Scientist: The target is the Holliday junction resolvase RecU from Clostridia: MDVIFISEIKNTYANRGITLENKITQKCNEYIKKDIAYIYKIPTNWVVIRKGKKIISAFPKKKSIIDYIGTYKGMAIGIEAKSTTNTTSFPFSNIADHQWNFFKKWCNQAKGYYIVWFKKIDKIFLVDAKNMQKAKDTLGRKSVPLNWFKNNAIELGNDIDFIKYIK

The starting minibinder is: MTEFEKRLEEVKKNGSTKESRAALLEKLLKLIAEAADKISDDEEDEFIDKFIKDMAEILKVIRK

Every structure and outcome here is a prediction, and none comes from a measurement.

What does the binder replacement Asp37Ser, in helix 2, do?

Colleague: Predicted binding stays about the same, so the starting design remains the baseline, the best so far. Neither version has a reliable placement on the target, leaving no contacts to compare.

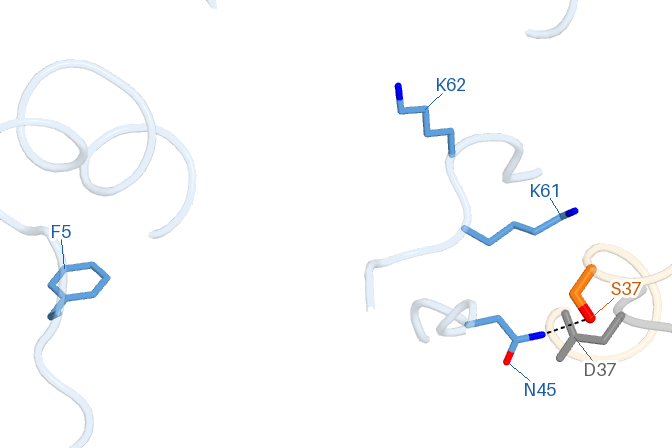
Asp37Ser near target Asn45, Lys61 and Lys62, with the old side chain gray, the new one orange and target residues blue. Dashes in these pictures mark polar contacts in a single prediction; a bond that most other predictions lack is treated as absent in the text.

Scientist: What about Leu59Tyr, in helix 3?

Colleague: Predicted binding is weaker, and leucine stays. The binder's placement is still uncertain, so contacts cannot say why.

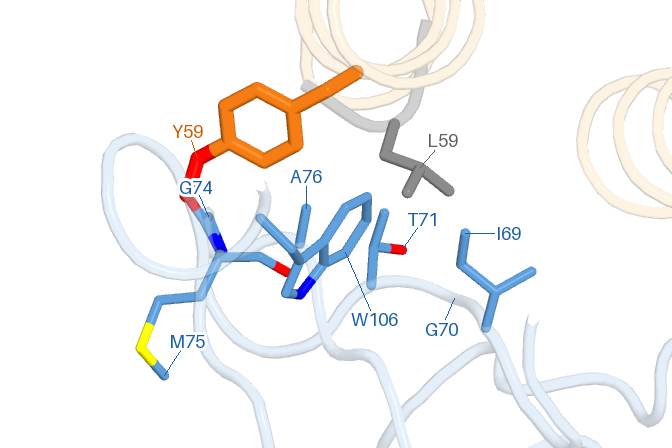
Leu59Tyr near target Ile69, Met75, Ala76 and Trp106.

Scientist: And Asp49Trp+Ile52Trp+Ile62Tyr, along that helix?

Colleague: Together they weaken predicted binding and are dropped. Three large aromatics produce no settled pose, and their individual effects cannot be separated.

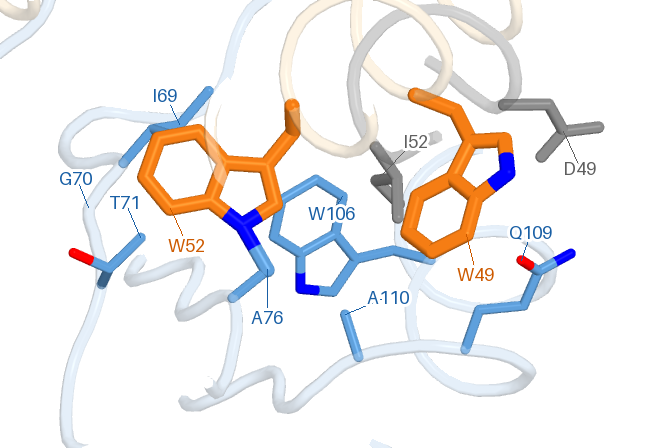
Ile52Trp and Asp49Trp near target Ile69, Trp106 and Gln109, with the old binder laid onto the new pose.

Scientist: What happens with Glu44Tyr, early in helix 3?

Colleague: Predicted binding is stronger, making this the baseline. The binder now has a defined pose, with Tyr44 lying against target Lys63 and hydrogen bonding to target His98 and the Ser64 backbone. A large, uncharged side chain probably suits this spot better than glutamate.

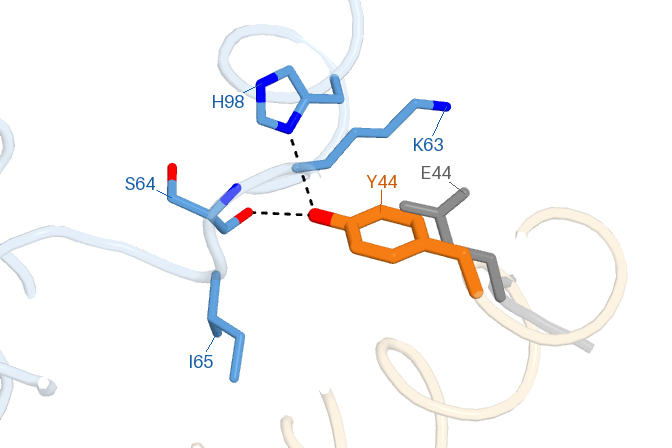
Glu44Tyr among target Lys63, Ser64, Ile65 and His98.

Scientist: How does Met55Arg, further along helix 3, fare?

Colleague: Predicted binding is far weaker, so methionine stays. Met55 rests against target Ile69, whereas the arginine design has no dependable pose. The likely problem is placing a charge against a hydrophobic surface.

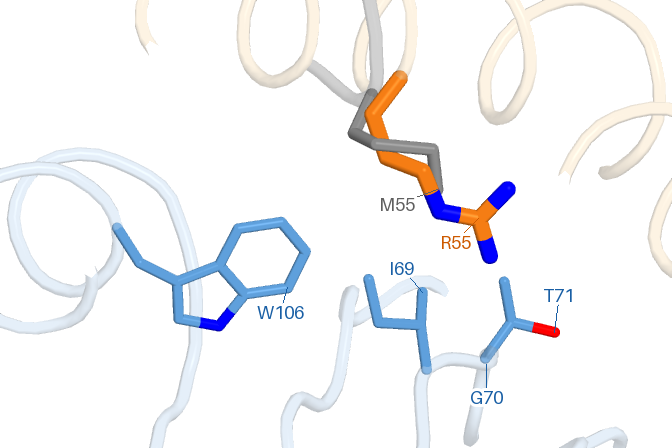
Met55Arg near target Ile69 and Trp106.

Scientist: What about Glu26Ile+Met55Tyr?

Colleague: The pair gives weaker predicted binding and is set aside. In the baseline, Glu26 of helix 2 touches target Tyr40, and Met55 touches target Ile69. With both replaced, the placement becomes uncertain, and either could be responsible.

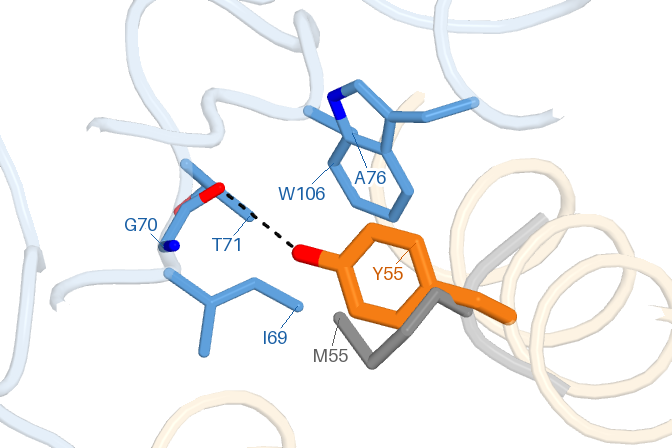
Met55Tyr near target Ile69, Ala76 and Trp106.

Scientist: And Glu26Lys+Ala33Glu+Met55Tyr?

Colleague: Predicted binding is again weaker, and the baseline holds. This also puts a charge where the small Ala33 of helix 2 meets target Pro43, and no clear pose remains. Tyr55 is common to both designs and may be too bulky or polar, but neither isolates it.

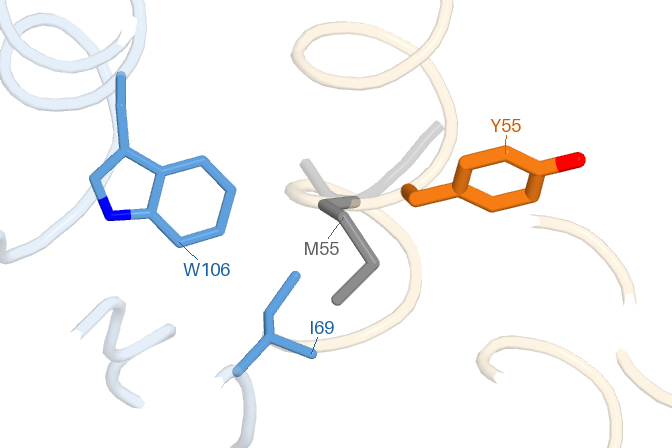
Met55Tyr beside target Ile69 and Trp106.

Scientist: What does Ala22Lys do in helix 2?

Colleague: It leaves predicted binding about level and is not adopted. Ala22 sits against target Tyr38 and makes a backbone hydrogen bond to target Tyr40, while the lysine only grazes Tyr40.

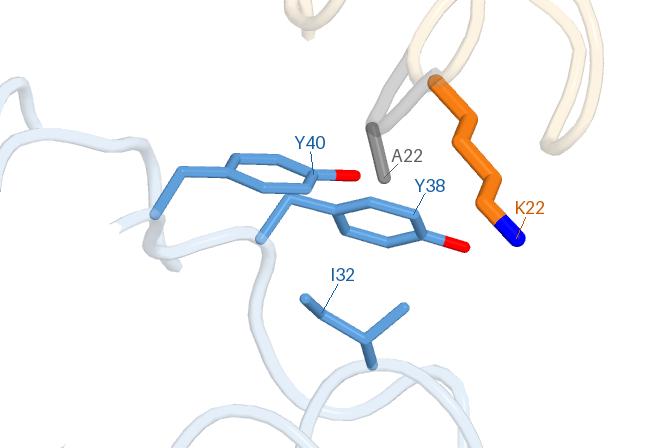
Ala22Lys near target Tyr38 and Tyr40.

Scientist: How about Ala36Gln+Asp37Ala, at that helix's end?

Colleague: Predicted binding becomes stronger, and both join the baseline. Gln36 keeps alanine's contact with target Ile65, and its longer, polar side chain hydrogen bonds to the target backbone at Pro43 and Ile65. Ala37 gives up aspartate's hydrogen bond to target Asn45 and salt bridge to Lys61, but its backbone bonds to target Lys62. Other helix 2 contacts rearrange, including a new salt bridge from binder Arg21 to target Asp35. Neither replacement can take sole credit.

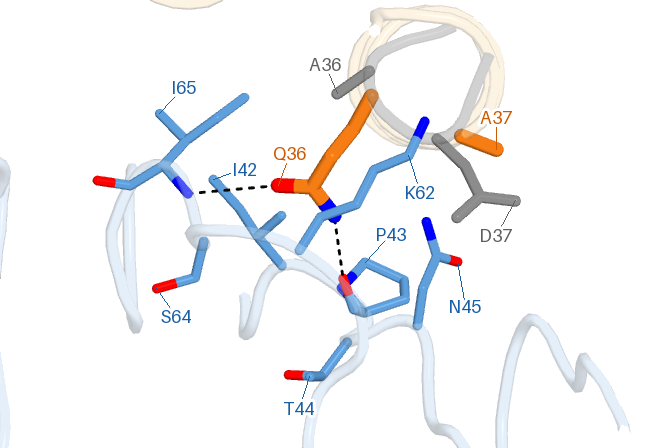
Ala36Gln+Asp37Ala near target Pro43, Asn45, Lys62 and Ile65.

Scientist: What comes of Tyr44Phe?

Colleague: Weaker predicted binding, so tyrosine stays. The ring still contacts target Lys63, Ser64 and His98, but the hydrogen bonds to the latter two vanish, as does binder Gln36's bond to target Pro43. An aromatic ring here seems to fit better with a hydroxyl to anchor it.

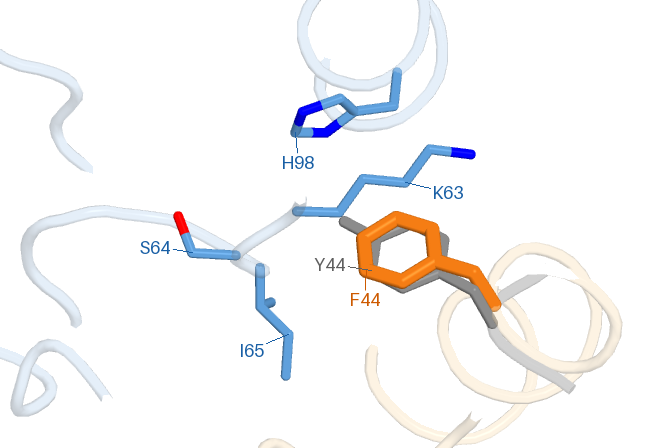
Tyr44Phe among target Lys63, Ser64 and His98.

Scientist: And Asp49Asn, in helix 3?

Colleague: Predicted binding hardly changes, and Asp49 remains. Its salt bridge with target Lys105 becomes a hydrogen bond, suggesting that a neutral polar partner is enough.

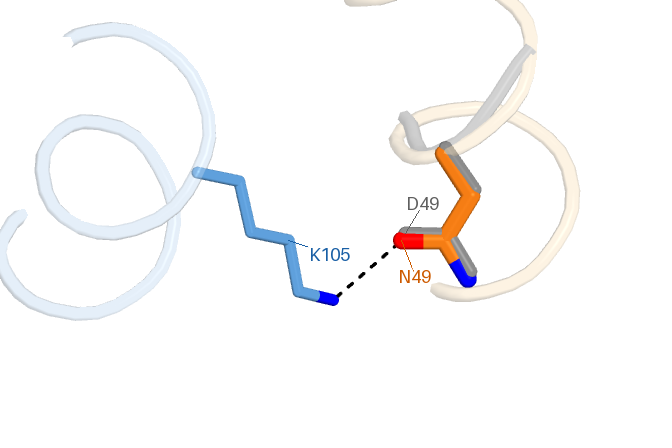
Asp49Asn beside target Lys105.

Scientist: What about Ser40Lys, in the loop between helices 2 and 3?

Colleague: Predicted binding is much the same, so the baseline stands. Serine only brushes target Lys62 and lysine finds no lasting partner, so this side chain probably contributes little.

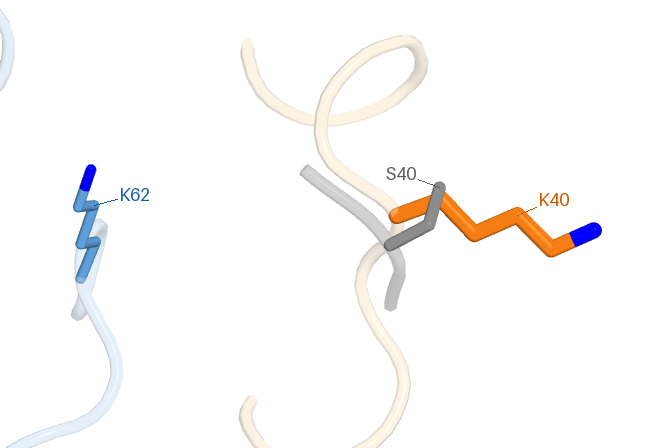
Ser40Lys near target Lys62.

Scientist: How does Leu59Asn+Lys60Tyr, late in helix 3, turn out?

Colleague: Binding is predicted to be weaker, and neither is kept. Leu59 lies against target Ile69, Gly70 and Ala76, whereas Asn59 meets Gly74, Met75 and Ala76, bonding to the Gly74 backbone. Tyr60 loses lysine's hydrogen bond to the target Gln109 backbone. The whole pose shifts, so the cost could come from either replacement or from contacts lost along helix 2.

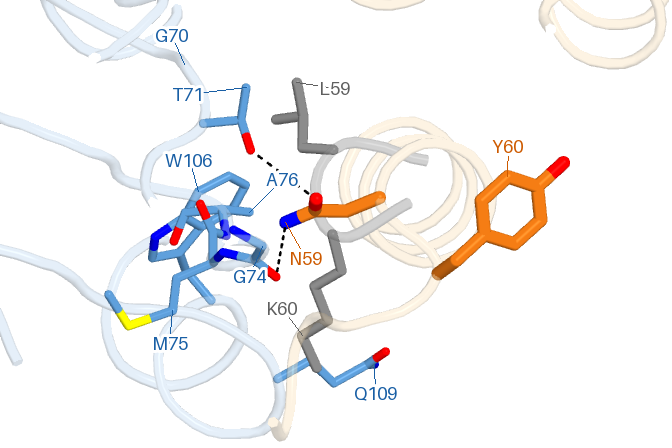
Leu59Asn+Lys60Tyr near target Gly74, Met75, Ala76 and Gln109.

Scientist: What does Ile32Met do in binder helix 2?

Colleague: It makes little difference to predicted binding, and isoleucine stays. The side chain moves from target Ile42 to Ile65. Binder Gln36 loses its bonds to the target backbone while binder Ala22 and Glu26 gain contacts around target Tyr40, perhaps an even trade.

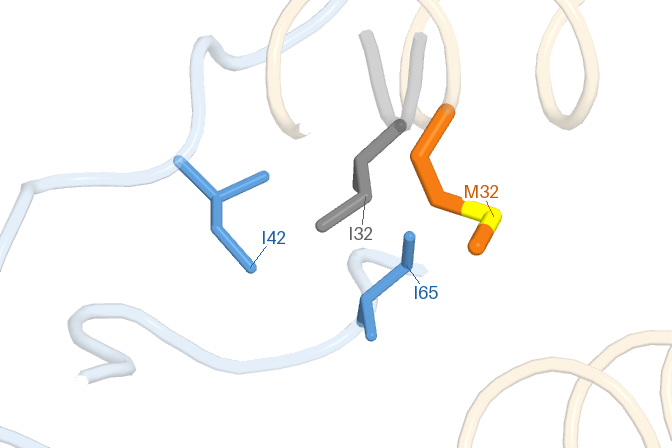
Ile32Met near target Ile42 and Ile65.

Scientist: And Arg21His+Leu25Met+Ile52Gln?

Colleague: Predicted binding comes out weaker, so all are dropped. In helix 2, His21 exchanges the salt bridge to target Asp35 for contact with Tyr38, and Met25 keeps target Tyr40 but loses Tyr38. In helix 3, Gln52 retains isoleucine's contacts with target Phe102, Lys105 and Trp106 and adds a hydrogen bond to Gln109. A polar amide beside those aromatics may be costly, but its effect is not isolated.

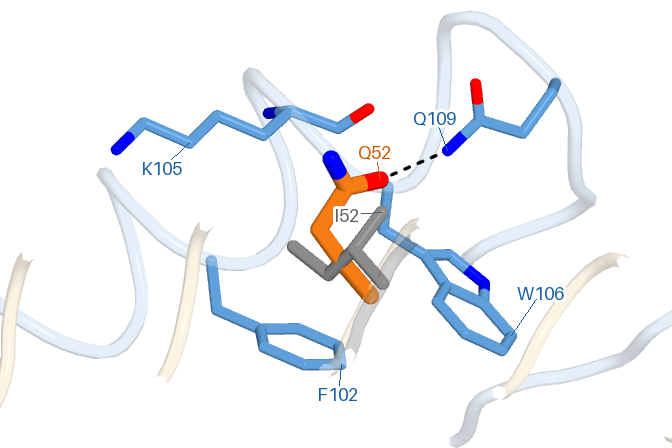
Ile52Gln among target Phe102, Lys105, Trp106 and Gln109.

Scientist: What does Ala22Lys do on the present baseline?

Colleague: Predicted binding is far stronger, and this becomes the baseline. Where alanine only skims target Tyr38 and Tyr40, lysine settles against Tyr38. Binder Lys18 takes over the salt bridge to target Asp35 from Arg21, and binder Glu26 hydrogen bonds to target Tyr40. The same replacement is neutral without Ala36Gln+Asp37Ala, so its value probably depends on how that pair seats helix 2.

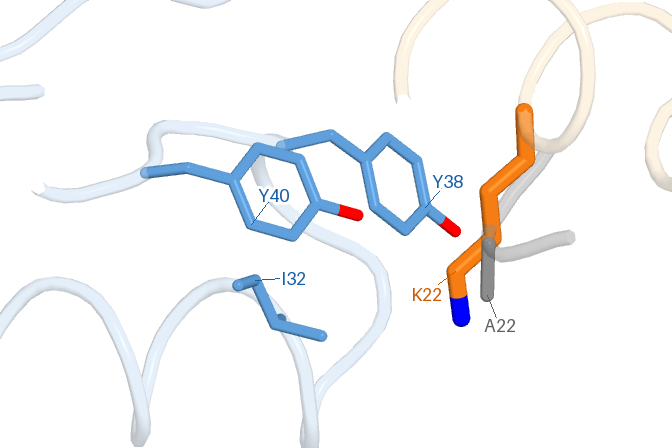
Ala22Lys beside target Tyr38 and Tyr40.

Scientist: How about Glu34Asp+Ile58Met+Leu59Ile?

Colleague: These strengthen predicted binding and are carried forward. Asp34 in helix 2 loses a faint contact with target Val3, while Met58 in helix 3 gains one with target Thr71. Ile59 keeps leucine's contacts with target Met75 and Ala76 and adds Gly74. Binder Leu25 gains packing against target Gly70, and binder Ile32 against target Ile42 and Ile69, though Lys22 and Glu26 leave the target tyrosines. Better hydrophobic fit may explain the gain, but no single replacement can claim it.

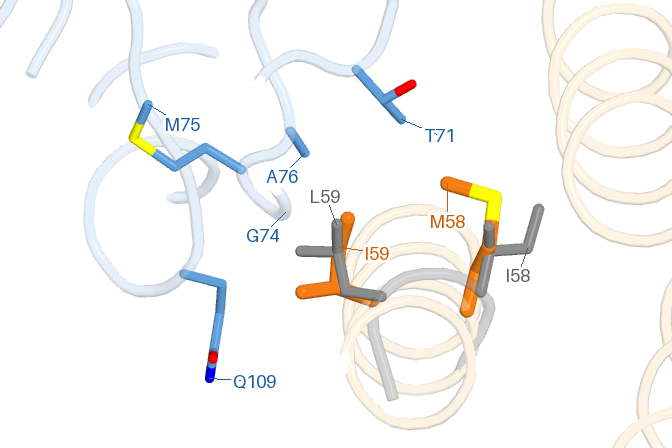
Leu59Ile and Ile58Met near target Thr71, Gly74, Met75 and Ala76.

Scientist: What happens with Glu26Lys+Ala33Gly+Lys50Gln?

Colleague: Predicted binding weakens, and the baseline stays. Lys26 gains contact with target Tyr40, Gly33 swaps alanine's light touches around target Pro43 for a backbone hydrogen bond to Asn45, and position 50 in helix 3 has no steady partner either way. These contacts do not explain the result, though glycine may destabilize helix 2.

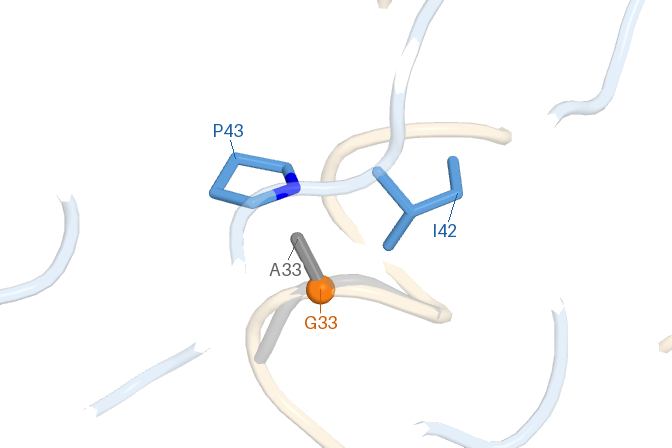
Ala33Gly near target Ile42 and Pro43.

Scientist: And Tyr44Met?

Colleague: Predicted binding is essentially unchanged, so tyrosine is retained. Methionine keeps the packing against target Ile65 and His98 without tyrosine's hydrogen bond to the His98 backbone. Binder Phe51 and Ile52 gain contact with target Phe102 as some other contacts fade. The hydroxyl thus seems dispensable, perhaps because flexible methionine adapts where phenylalanine cannot, although those designs have different baselines.

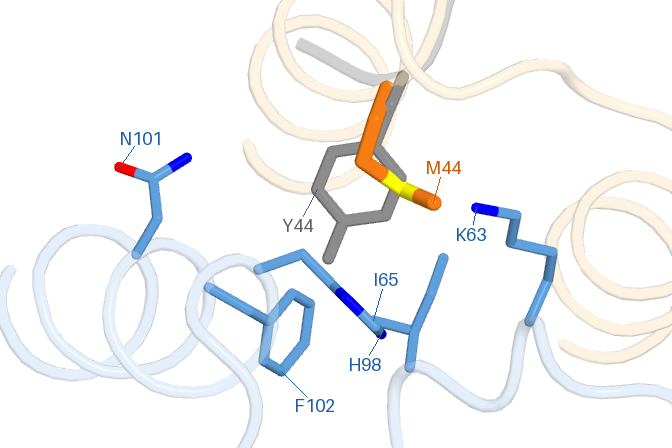
Tyr44Met near target Ile65, His98 and Phe102.

Scientist: Which design is best overall?

Colleague: The one with Ala22Lys+Glu34Asp+Ala36Gln+Asp37Ala+Glu44Tyr+Ile58Met+Leu59Ile. Its predicted binding is far stronger than the starting design's, and its interface is modelled with confidence.

Its sequence is: MTEFEKRLEEVKKNGSTKESRKALLEKLLKLIADAQAKISDDEYDEFIDKFIKDMAEMIKVIRK

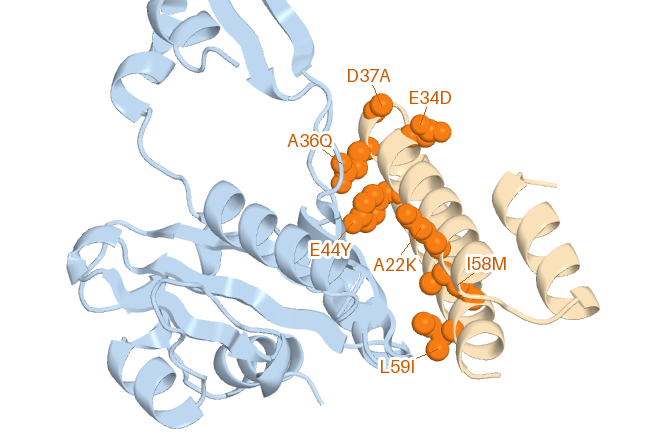
The whole final complex, with the target pale blue, the binder pale orange and side chains that differ from the start as orange spheres.

Scientist: So what does this target want from a binder?

Colleague: The predictions favor a hydrophobic face spanning two helices. Binder Leu25, Leu29 and Ile32 cover target Tyr38, Tyr40, Ile42 and Ile69. Binder Ile48, Phe51, Ile52, Met55 and Ile59 cover a patch running from target Ile65 and Phe102 across Trp106 to Met75 and Ala76. Binder position 44, beside target His98, does best with tyrosine or methionine.

Around that face they favor polar partners: binder Gln36, introduced with Ala37, for the exposed target backbone, Lys18 for target Asp35, Asp41 for target Lys63, and aspartate or asparagine at 49 for target Lys105. Lysine at binder position 22 helps greatly, but only once Gln36 and Ala37 are present.

They disfavor arginine at binder position 55 above all, and glutamate or phenylalanine at 44. Tyrosine at 59 fares poorly in the starting design. Tyrosine at 55, polar residues at 52 or 59, and glycine at 33 also deserve caution, though that evidence comes only from combined replacements.